The target is a DUF3024 domain-containing protein from Desulfuromonadaceae.

Target sequence: MALPELLKKSAEKLLTEFCSQREPCCEQNHTRLTFRIGGDRVTLIEERWAYLEQGRWLIQPMAQFRYNSGLVQWSLHYFNSSKKCWVFYLNVGPSLDLAKLLRHVDDDPLHMFWS

Starting nanobody, numbered sequentially along its chain: QVQLVESGGGLVQAGGSLRLSCAASGRTSSIWLYGWFRQAQGKEREFVATIDDTVDATYYTNSVKGRFTISRDDATNTVYLQMNSLKPEDTAIYYCAAQEGRRWLVVNVPTGFKYWGQGTQVTVSS

A model of the two together, with the target as the first chain:
């Protein structure tokens, strides 16, 4: 089920601001964040441009937010590379407030999201 | 252990369209990225488009943005490249490529991709 249009626009605004505030500011800081919205999911992706590796464009899945329309709540997921799947992040429960979940990703107290 | 087979190439007039297909078989569960690269005569193989199976994200070289669309059908393990508004400069052999999972995936360079098809020729006449 796709996100309701109002919710999709709200998520786009929040994620755009979140990612733009973490743009690289110098050559030493080459990591940037991007996001994708598909269906009922928002996926946060780390990207790097590596000049020393002939301009390689590197990507890594970082976080996924899934919307449950029945409960009117978002859930936060981390990526388990060994199983190639997204796993519910137990350190914070589902929330109506996507910005709250984004702050958890930003703070990353268990070191599950940032490389 | 992954085989990639391209089809759909051919001769088309400038402004026309083609759709390339890449059928993947074998141990495809280990593949996280599929991509299309192309090689014009006398040039190095270059990045065209990549699709990330894990995050449903697509990436394009600047010269094809807005004209080409990469997509994937999970049920058939087939990757597509829809090429619209074709130009003579798009003439090349187009290769399907696949990359196994790793912490940092490489979107845009051939050395990041382990598996390759045999290629399909696309020729755009003026």
């Amino acid at each position: 089920m796709a996100l309701p249009e109002l919710l999709k626009k709200s998520a786009e605004k929040l994620l755009t601001e979140f990612c733009s505030q973490r743009e690289p500011c110098c050559e030493q800081n080459h990591t940037r964040l991007t996001f994708r919205i598909g269906g009922d999911r928002v996926t946060l992706i780390e990207e790097r441009w590596a000049y020393l590796e002939q301009g390689r464009w590197l990507i890594q899945p970082m976080a996924q937010f899934r919307y449950n329309s029945g409960l009117v709540q978002w859930s936060l997921h981390y990526f388990n590379s060994s199983k190639k799947c997204w796993v519910f992040y137990l350190n914070v429960g589902p929330s109506l407030d996507l910005a709250k979940l984004l702050r958890h990703v930003d703070d990353d107290p268990l070191h599950m999201f940032w490389s | 252990q992954v085989q990639l087979v391209e089809s759909g190439g051919g001769l088309v007039q400038a402004g026309g369209s083609l759709r390339l297909s890449c059928a993947a078989s074998g141990r495809t569960s280990s593949i996280w990225l599929y991509g299309w690269f192309r090689q014009a005569q006398g040039k190095e193989r270059e990045f065209v488009a990549t699709i990330d199976d894990t995050v449903d994200a697509t990436y394009y070289t600047n010269s094809v943005k807005g004209r080409f669309t990469i997509s994937r059908d999970d049920a058939t393990n087939t990757v597509y490249l829809q090429m619209n508004s074709l130009k003579p400069e798009d003439t090349a052999i187009y290769y399907c490529a696949a990359q196994e999972g790793r912490r940092w995936l490489v979107v845009n360079v051939p050395t990041g991709f382990k598996y390759w098809g045999q290629g399909t020729q696309v020729t755009v006449s003026s």

Nothing here is measured: all structures and outcomes are computed predictions.

Trial 1. Does T54->I + L105->P + T111->V disrupt the starting nanobody's association with the target?

Result: Yes, predicted association is severely disrupted, and the starting design remains the current lead. Binder T54 contacts target F79, K84 and W86, binder L105 pairs its backbone with target I59, and binder T111 hydrogen-bonds to target R56. The variant has no reliable placement. Proline lacks a backbone NH and may break the pairing at 105, but its effect is not isolated.

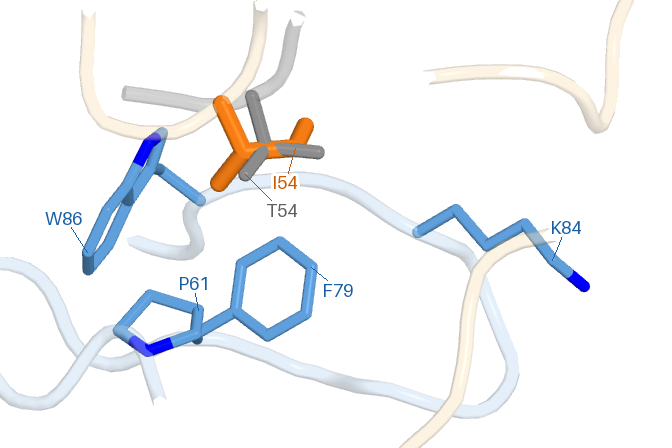
T54->I beside target P61, F79, K84 and W86, with the old side chain gray, the new one orange and target residues blue. Throughout, dashed lines are the polar contacts of just the one model drawn; the text goes by what most predictions agree on, which may be fewer bonds.

Trial 2. Should D52->W + T54->I go into the affinity-maturation round?

Result: Yes; it is predicted to boost binding and becomes the current lead. In CDR2, binder D52 only grazes target I59, whereas W52 lies against target I45, I59, Q60 and P61. Binder I54 keeps threonine's contacts. Covering this largely nonpolar patch plausibly outweighs the contacts lost by binder V55 and R103, though either replacement could contribute.

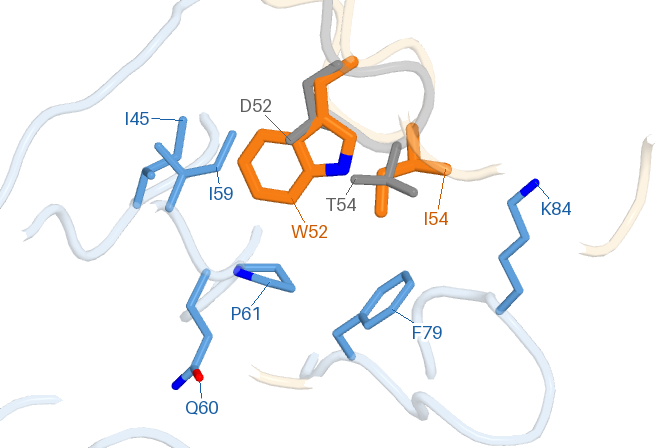
D52->W and T54->I with target I45, I59, Q60, P61, F79 and K84.

Trial 3. Is A57->Q + W104->N harmful or helpful?

Result: Very harmful, by prediction, so neither is kept. Binder A57 rests against target R36, while W104 in CDR3 spreads across target E46, E47, R48, L58, I59 and Q60. Asparagine probably cannot replace that broad ring surface, but the variant's placement is too uncertain to show what happens.

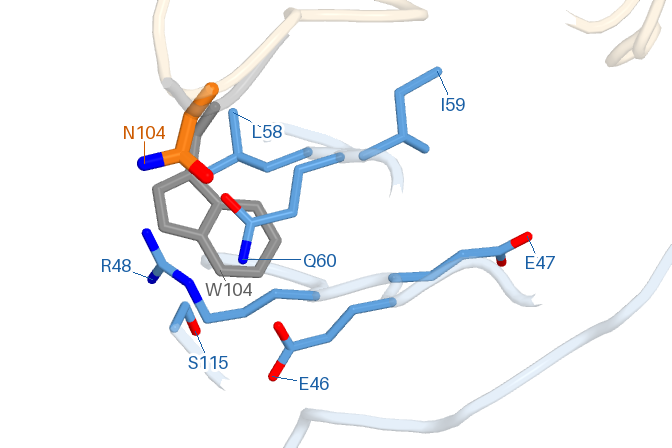
W104->N among target E46, E47, R48, L58, I59 and Q60.

Trial 4. Might the L33->Y + A57->T variant be expected to bind more poorly?

Result: Yes, much poorer binding is expected, and the current lead stands. Binder L33 only brushes target I59, and binder A57 touches target R36. No dependable complex emerges for the variant, and these modest contacts do not explain why.

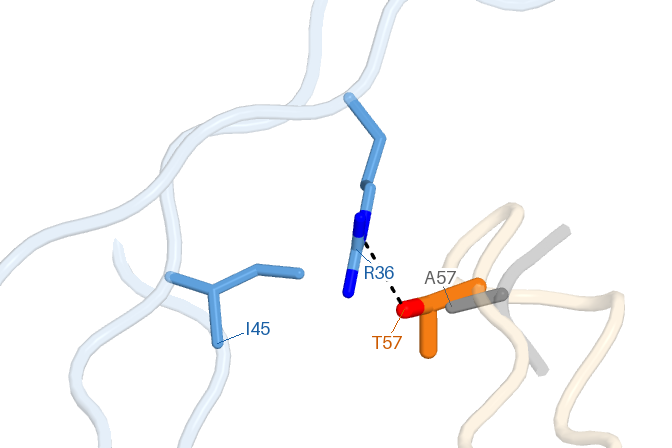
A57->T near target R36 and I45.

Trial 5. Plainly, does I31->L + L105->I + V107->P help or harm binding?

Result: It greatly harms predicted binding and is dropped. Binder I31 makes a backbone hydrogen bond to target K84, while binder L105 and V107 pair backbone to backbone with target I59 and W57, like a neighbouring strand. The variant cannot be placed with confidence. Proline may interrupt that pairing, although its companions could share the blame.

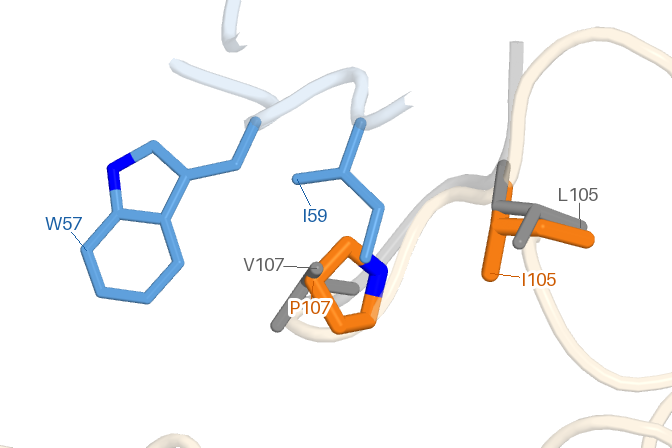
L105->I and V107->P alongside target W57 and I59.

Trial 6. Does A57->G + V109->N disrupt association with the target?

Result: No, modelled association is about the same, and the current lead stays. Binder G57 nearly loses touch with target R36, binder N109 meets target R56 as valine does, and binder V55 regains target I45. Neither original side chain appears indispensable.

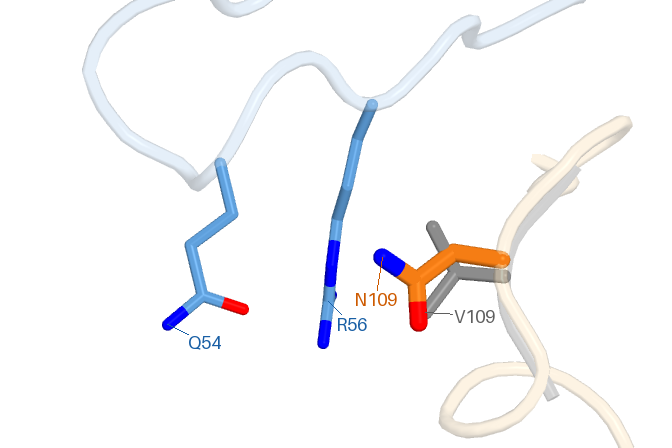
V109->N beside target Q54 and R56.

Trial 7. Should S29->R + V109->P go into the affinity-maturation round?

Result: No; it is predicted to undermine binding badly. Binder R29 retains the backbone hydrogen bond to target K84, and binder P109 still meets target R56, so the contacts offer no explanation. Proline might strain CDR3, or arginine might be unwelcome near the positive lysine.

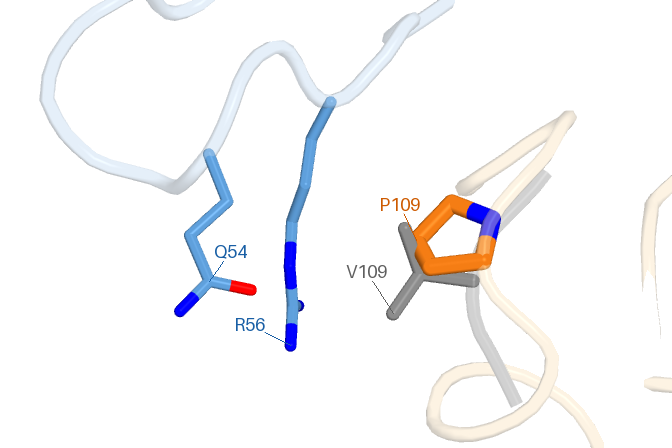
V109->P beside target Q54 and R56.

Trial 8. Is I31->T harmful or helpful?

Result: Very harmful in the prediction, and it is not kept. Binder T31 loses isoleucine's backbone hydrogen bond to target K84. Binder S29 loses its own as well, and binder W32 leaves target F79 and S81. New contacts, including a salt bridge from binder E100 to target K84, do not compensate. The nonpolar isoleucine may help hold CDR1 in shape.

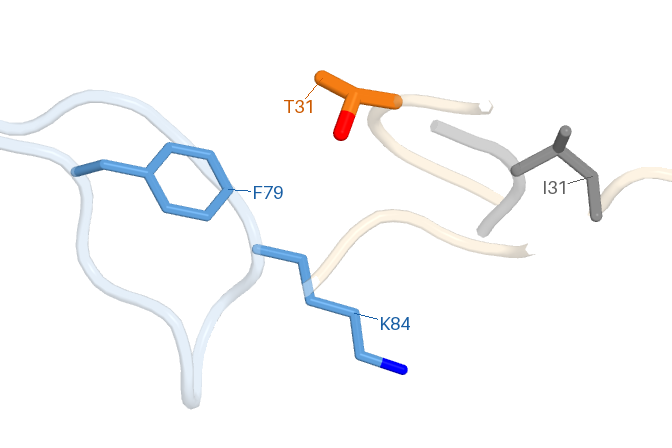
I31->T near target F79 and K84, with the old binder laid onto the new pose.

Trial 9. Might the R103->D variant be expected to bind more poorly?

Result: No; it is expected to bind better and becomes the current lead. Binder R103 skims target I59, Q60 and S115, and D103 skims only Q60, so direct contacts do not account for the gain. Reversing the charge may suit a site containing target R48 and other basic residues.

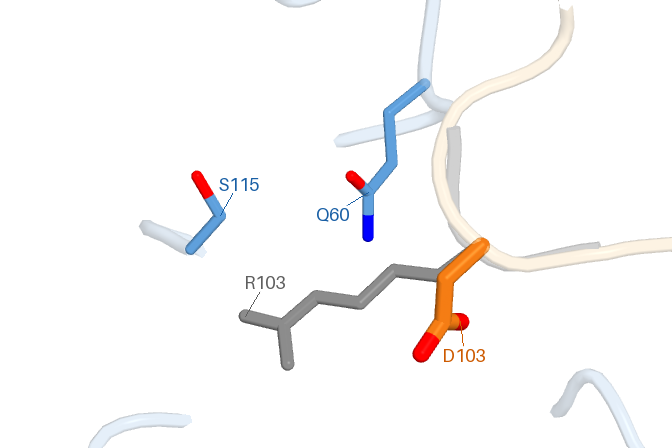
R103->D near target Q60 and S115.

Trial 10. Put plainly, does V107->W help or harm binding?

Result: It sharply harms predicted binding, so valine stays. Binder W107 still touches target W57 and I59 but loses the backbone pairing with W57. Binder Y59, L105 and N108 also give up contacts along this stretch, despite gains elsewhere. The large ring probably keeps the backbones from approaching closely.

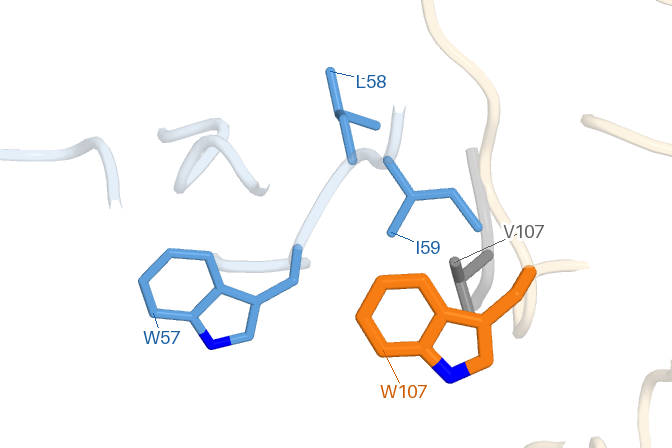
V107->W against target W57, L58 and I59.

Trial 11. Does W32->A + W52->S + D53->E disrupt association with the target?

Result: No, predicted association is essentially unaffected, and the current lead is retained. Binder W32 contacts target F79, S81 and K84, binder W52 covers the patch around target P61, and binder D53 forms a salt bridge with target K84. None of their replacements holds a lasting contact. New packing of binder I54 on target W86 and binder V55 on target P61 may offset the losses.

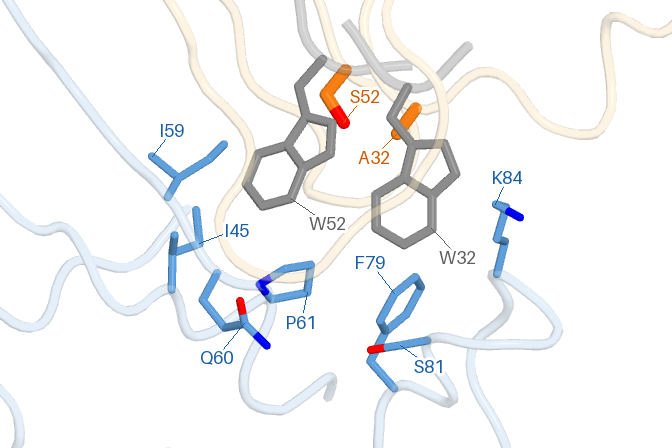
W32->A and W52->S with target I45, I59, P61, F79, S81 and K84.

Trial 12. Should W52->I + W104->F + L105->F go into the affinity-maturation round?

Result: No; it undermines modelled binding. Of the tryptophans' broad contacts, binder I52 keeps only target I59, and binder F104 only target L58. Binder F105 preserves the backbone pairing and additionally reaches target P61. Since position 52 shrinks without net cost in trial 11, the smaller ring at 104 is the likelier culprit.

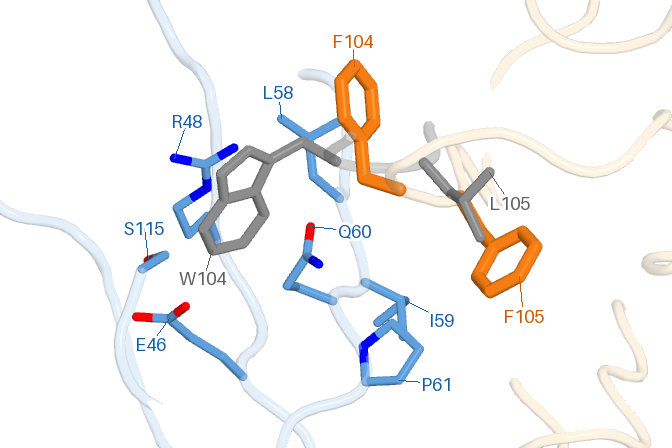
W104->F and L105->F with target E46, R48, L58, I59, Q60 and P61.

Trial 13. Is W32->D + W52->S + L105->W harmful or helpful?

Result: Helpful, by prediction, and this becomes the current lead. Binder D32 trades packing on target F79 and S81 for a salt bridge with target K84, which loses its bonds to binder S29 and I31. Binder S52 makes no lasting contact, but binder W105 keeps the pairing with target I59 and extends to target P61 and F79. Its ring plausibly takes over nonpolar surface vacated by the other tryptophans, so the replacements may work together.

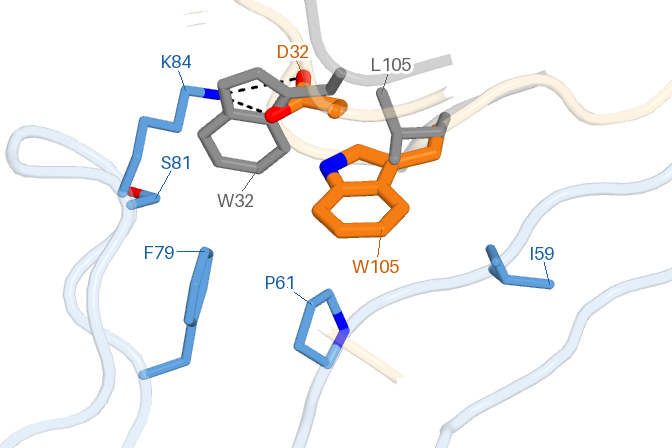
W32->D and L105->W with target I59, P61, F79, S81 and K84.

Trial 14. Might the V107->I variant be expected to bind more poorly?

Result: No; similar binding is expected, and valine stays. Binder I107 keeps both the backbone pairing with target W57 and the packing against target W57 and I59. The position apparently has room for an extra carbon, though not for tryptophan.

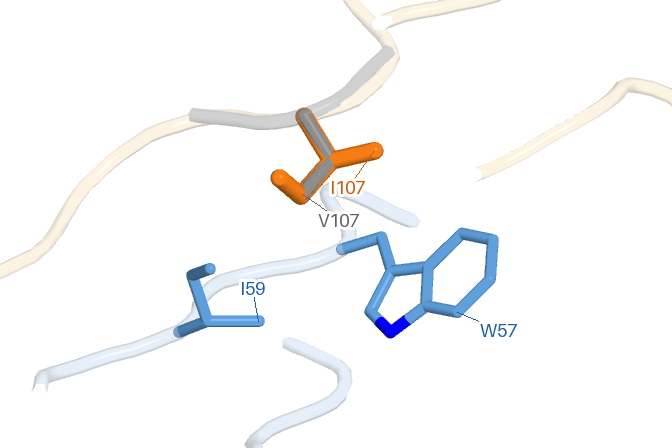
V107->I against target W57 and I59.

Trial 15. In plain terms, does I54->V + V55->I + V109->A help or harm binding?

Result: It harms computed binding greatly and is discarded. Binder V54 keeps its backbone bond to target W86 but no longer packs against it, while binder I55 and A109 retain their predecessors' partners. Binder D32 also loses target K84, and binder D53 its bond to target R41. Small changes in shape may together unsettle polar contacts elsewhere.

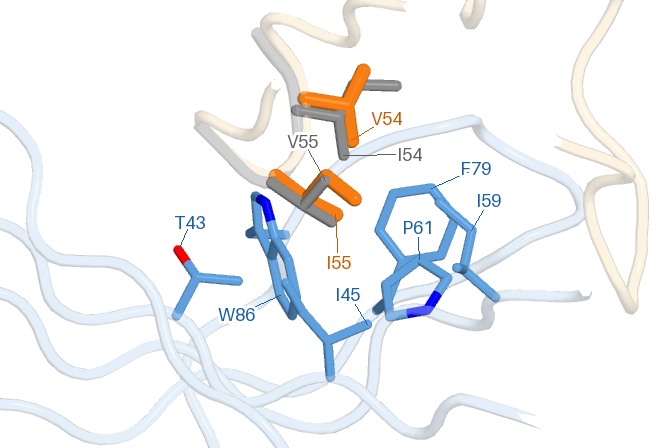
I54->V and V55->I with target T43, I45, P61, F79 and W86.

Trial 16. Does A57->Y + T58->W + N108->M disrupt association with the target?

Result: Yes, predicted association is weakened, and the current lead holds. Binder Y57 reaches beyond target R36 to I45, E47, W57 and I59, and binder W58 engages target R36 and I37. Binder M108 exchanges asparagine's hydrogen bonds to the target G55 and W57 backbone for a backbone pairing with G55. The nanobody shifts, and binder D32, D53 and I54 lose contacts, suggesting that the added bulk costs a better overall fit.

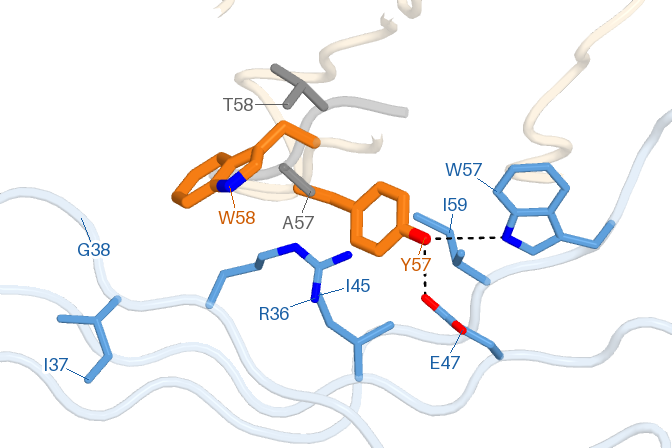
A57->Y and T58->W with target R36, I37, I45, E47, W57 and I59.

Trial 17. Should D56->G + A57->S + W105->L go into the affinity-maturation round?

Result: No; it is predicted to undermine binding severely. Binder G56 lacks aspartate's salt bridge with target R41 and its contact with target G38. Binder L105 keeps target I59 but no longer reaches P61 or F79, while binder S57 still touches target R36. Losing either the charge pair or the ring could explain the drop.

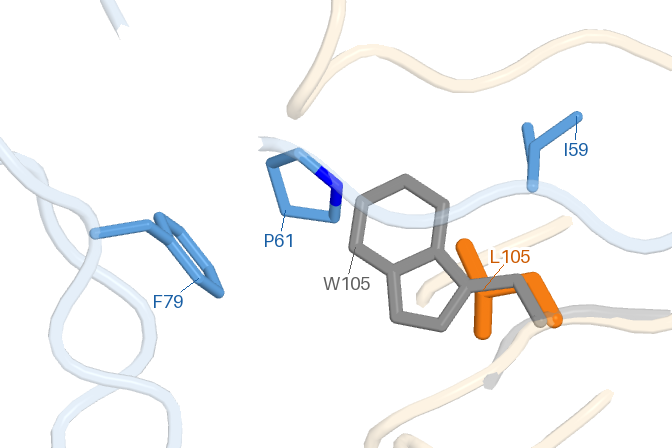
W105->L with target I59, P61 and F79.

The best design overall comes from trial 13 and is predicted to bind far better than the start. Relative to that start, it carries W32->D + D52->S + T54->I + R103->D + L105->W.

Final sequence: QVQLVESGGGLVQAGGSLRLSCAASGRTSSIDLYGWFRQAQGKEREFVATISDIVDATYYTNSVKGRFTISRDDATNTVYLQMNSLKPEDTAIYYCAAQEGRDWWVVNVPTGFKYWGQGTQVTVSS

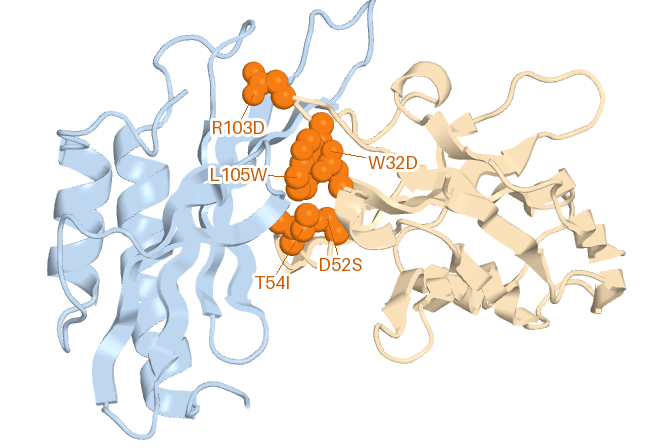
The final complex, with the target pale blue, the binder pale orange and side chains that differ from the start as orange spheres.

What does this target want from a binder? The predictions favor a CDR3 that pairs its backbone with target W57 and I59. Along it, they favor tryptophan at binder 104 for broad coverage, tryptophan at 105 reaching target P61 and F79 (with a small serine at binder 52), and compact valine or isoleucine at 107. Binder N108 adds hydrogen bonds to the target backbone.

In CDR2, they favor nonpolar I54 against target F79 and W86, and binder V55 against target T43, I45 and P61. Acidic side chains appear to suit the surroundings: binder D32 pairs with target K84, binder D56 with target R41, and aspartate outperforms arginine at binder 103. Only that last gain is isolated by a single replacement.

The predictions argue against tryptophan at binder 107 and threonine at 31. Less certainly, because the replacements come in groups, they also argue against proline at 105, 107 or 109, a smaller side chain at 104, and bulky rings at binder 57 and 58 that add contacts while displacing the nanobody.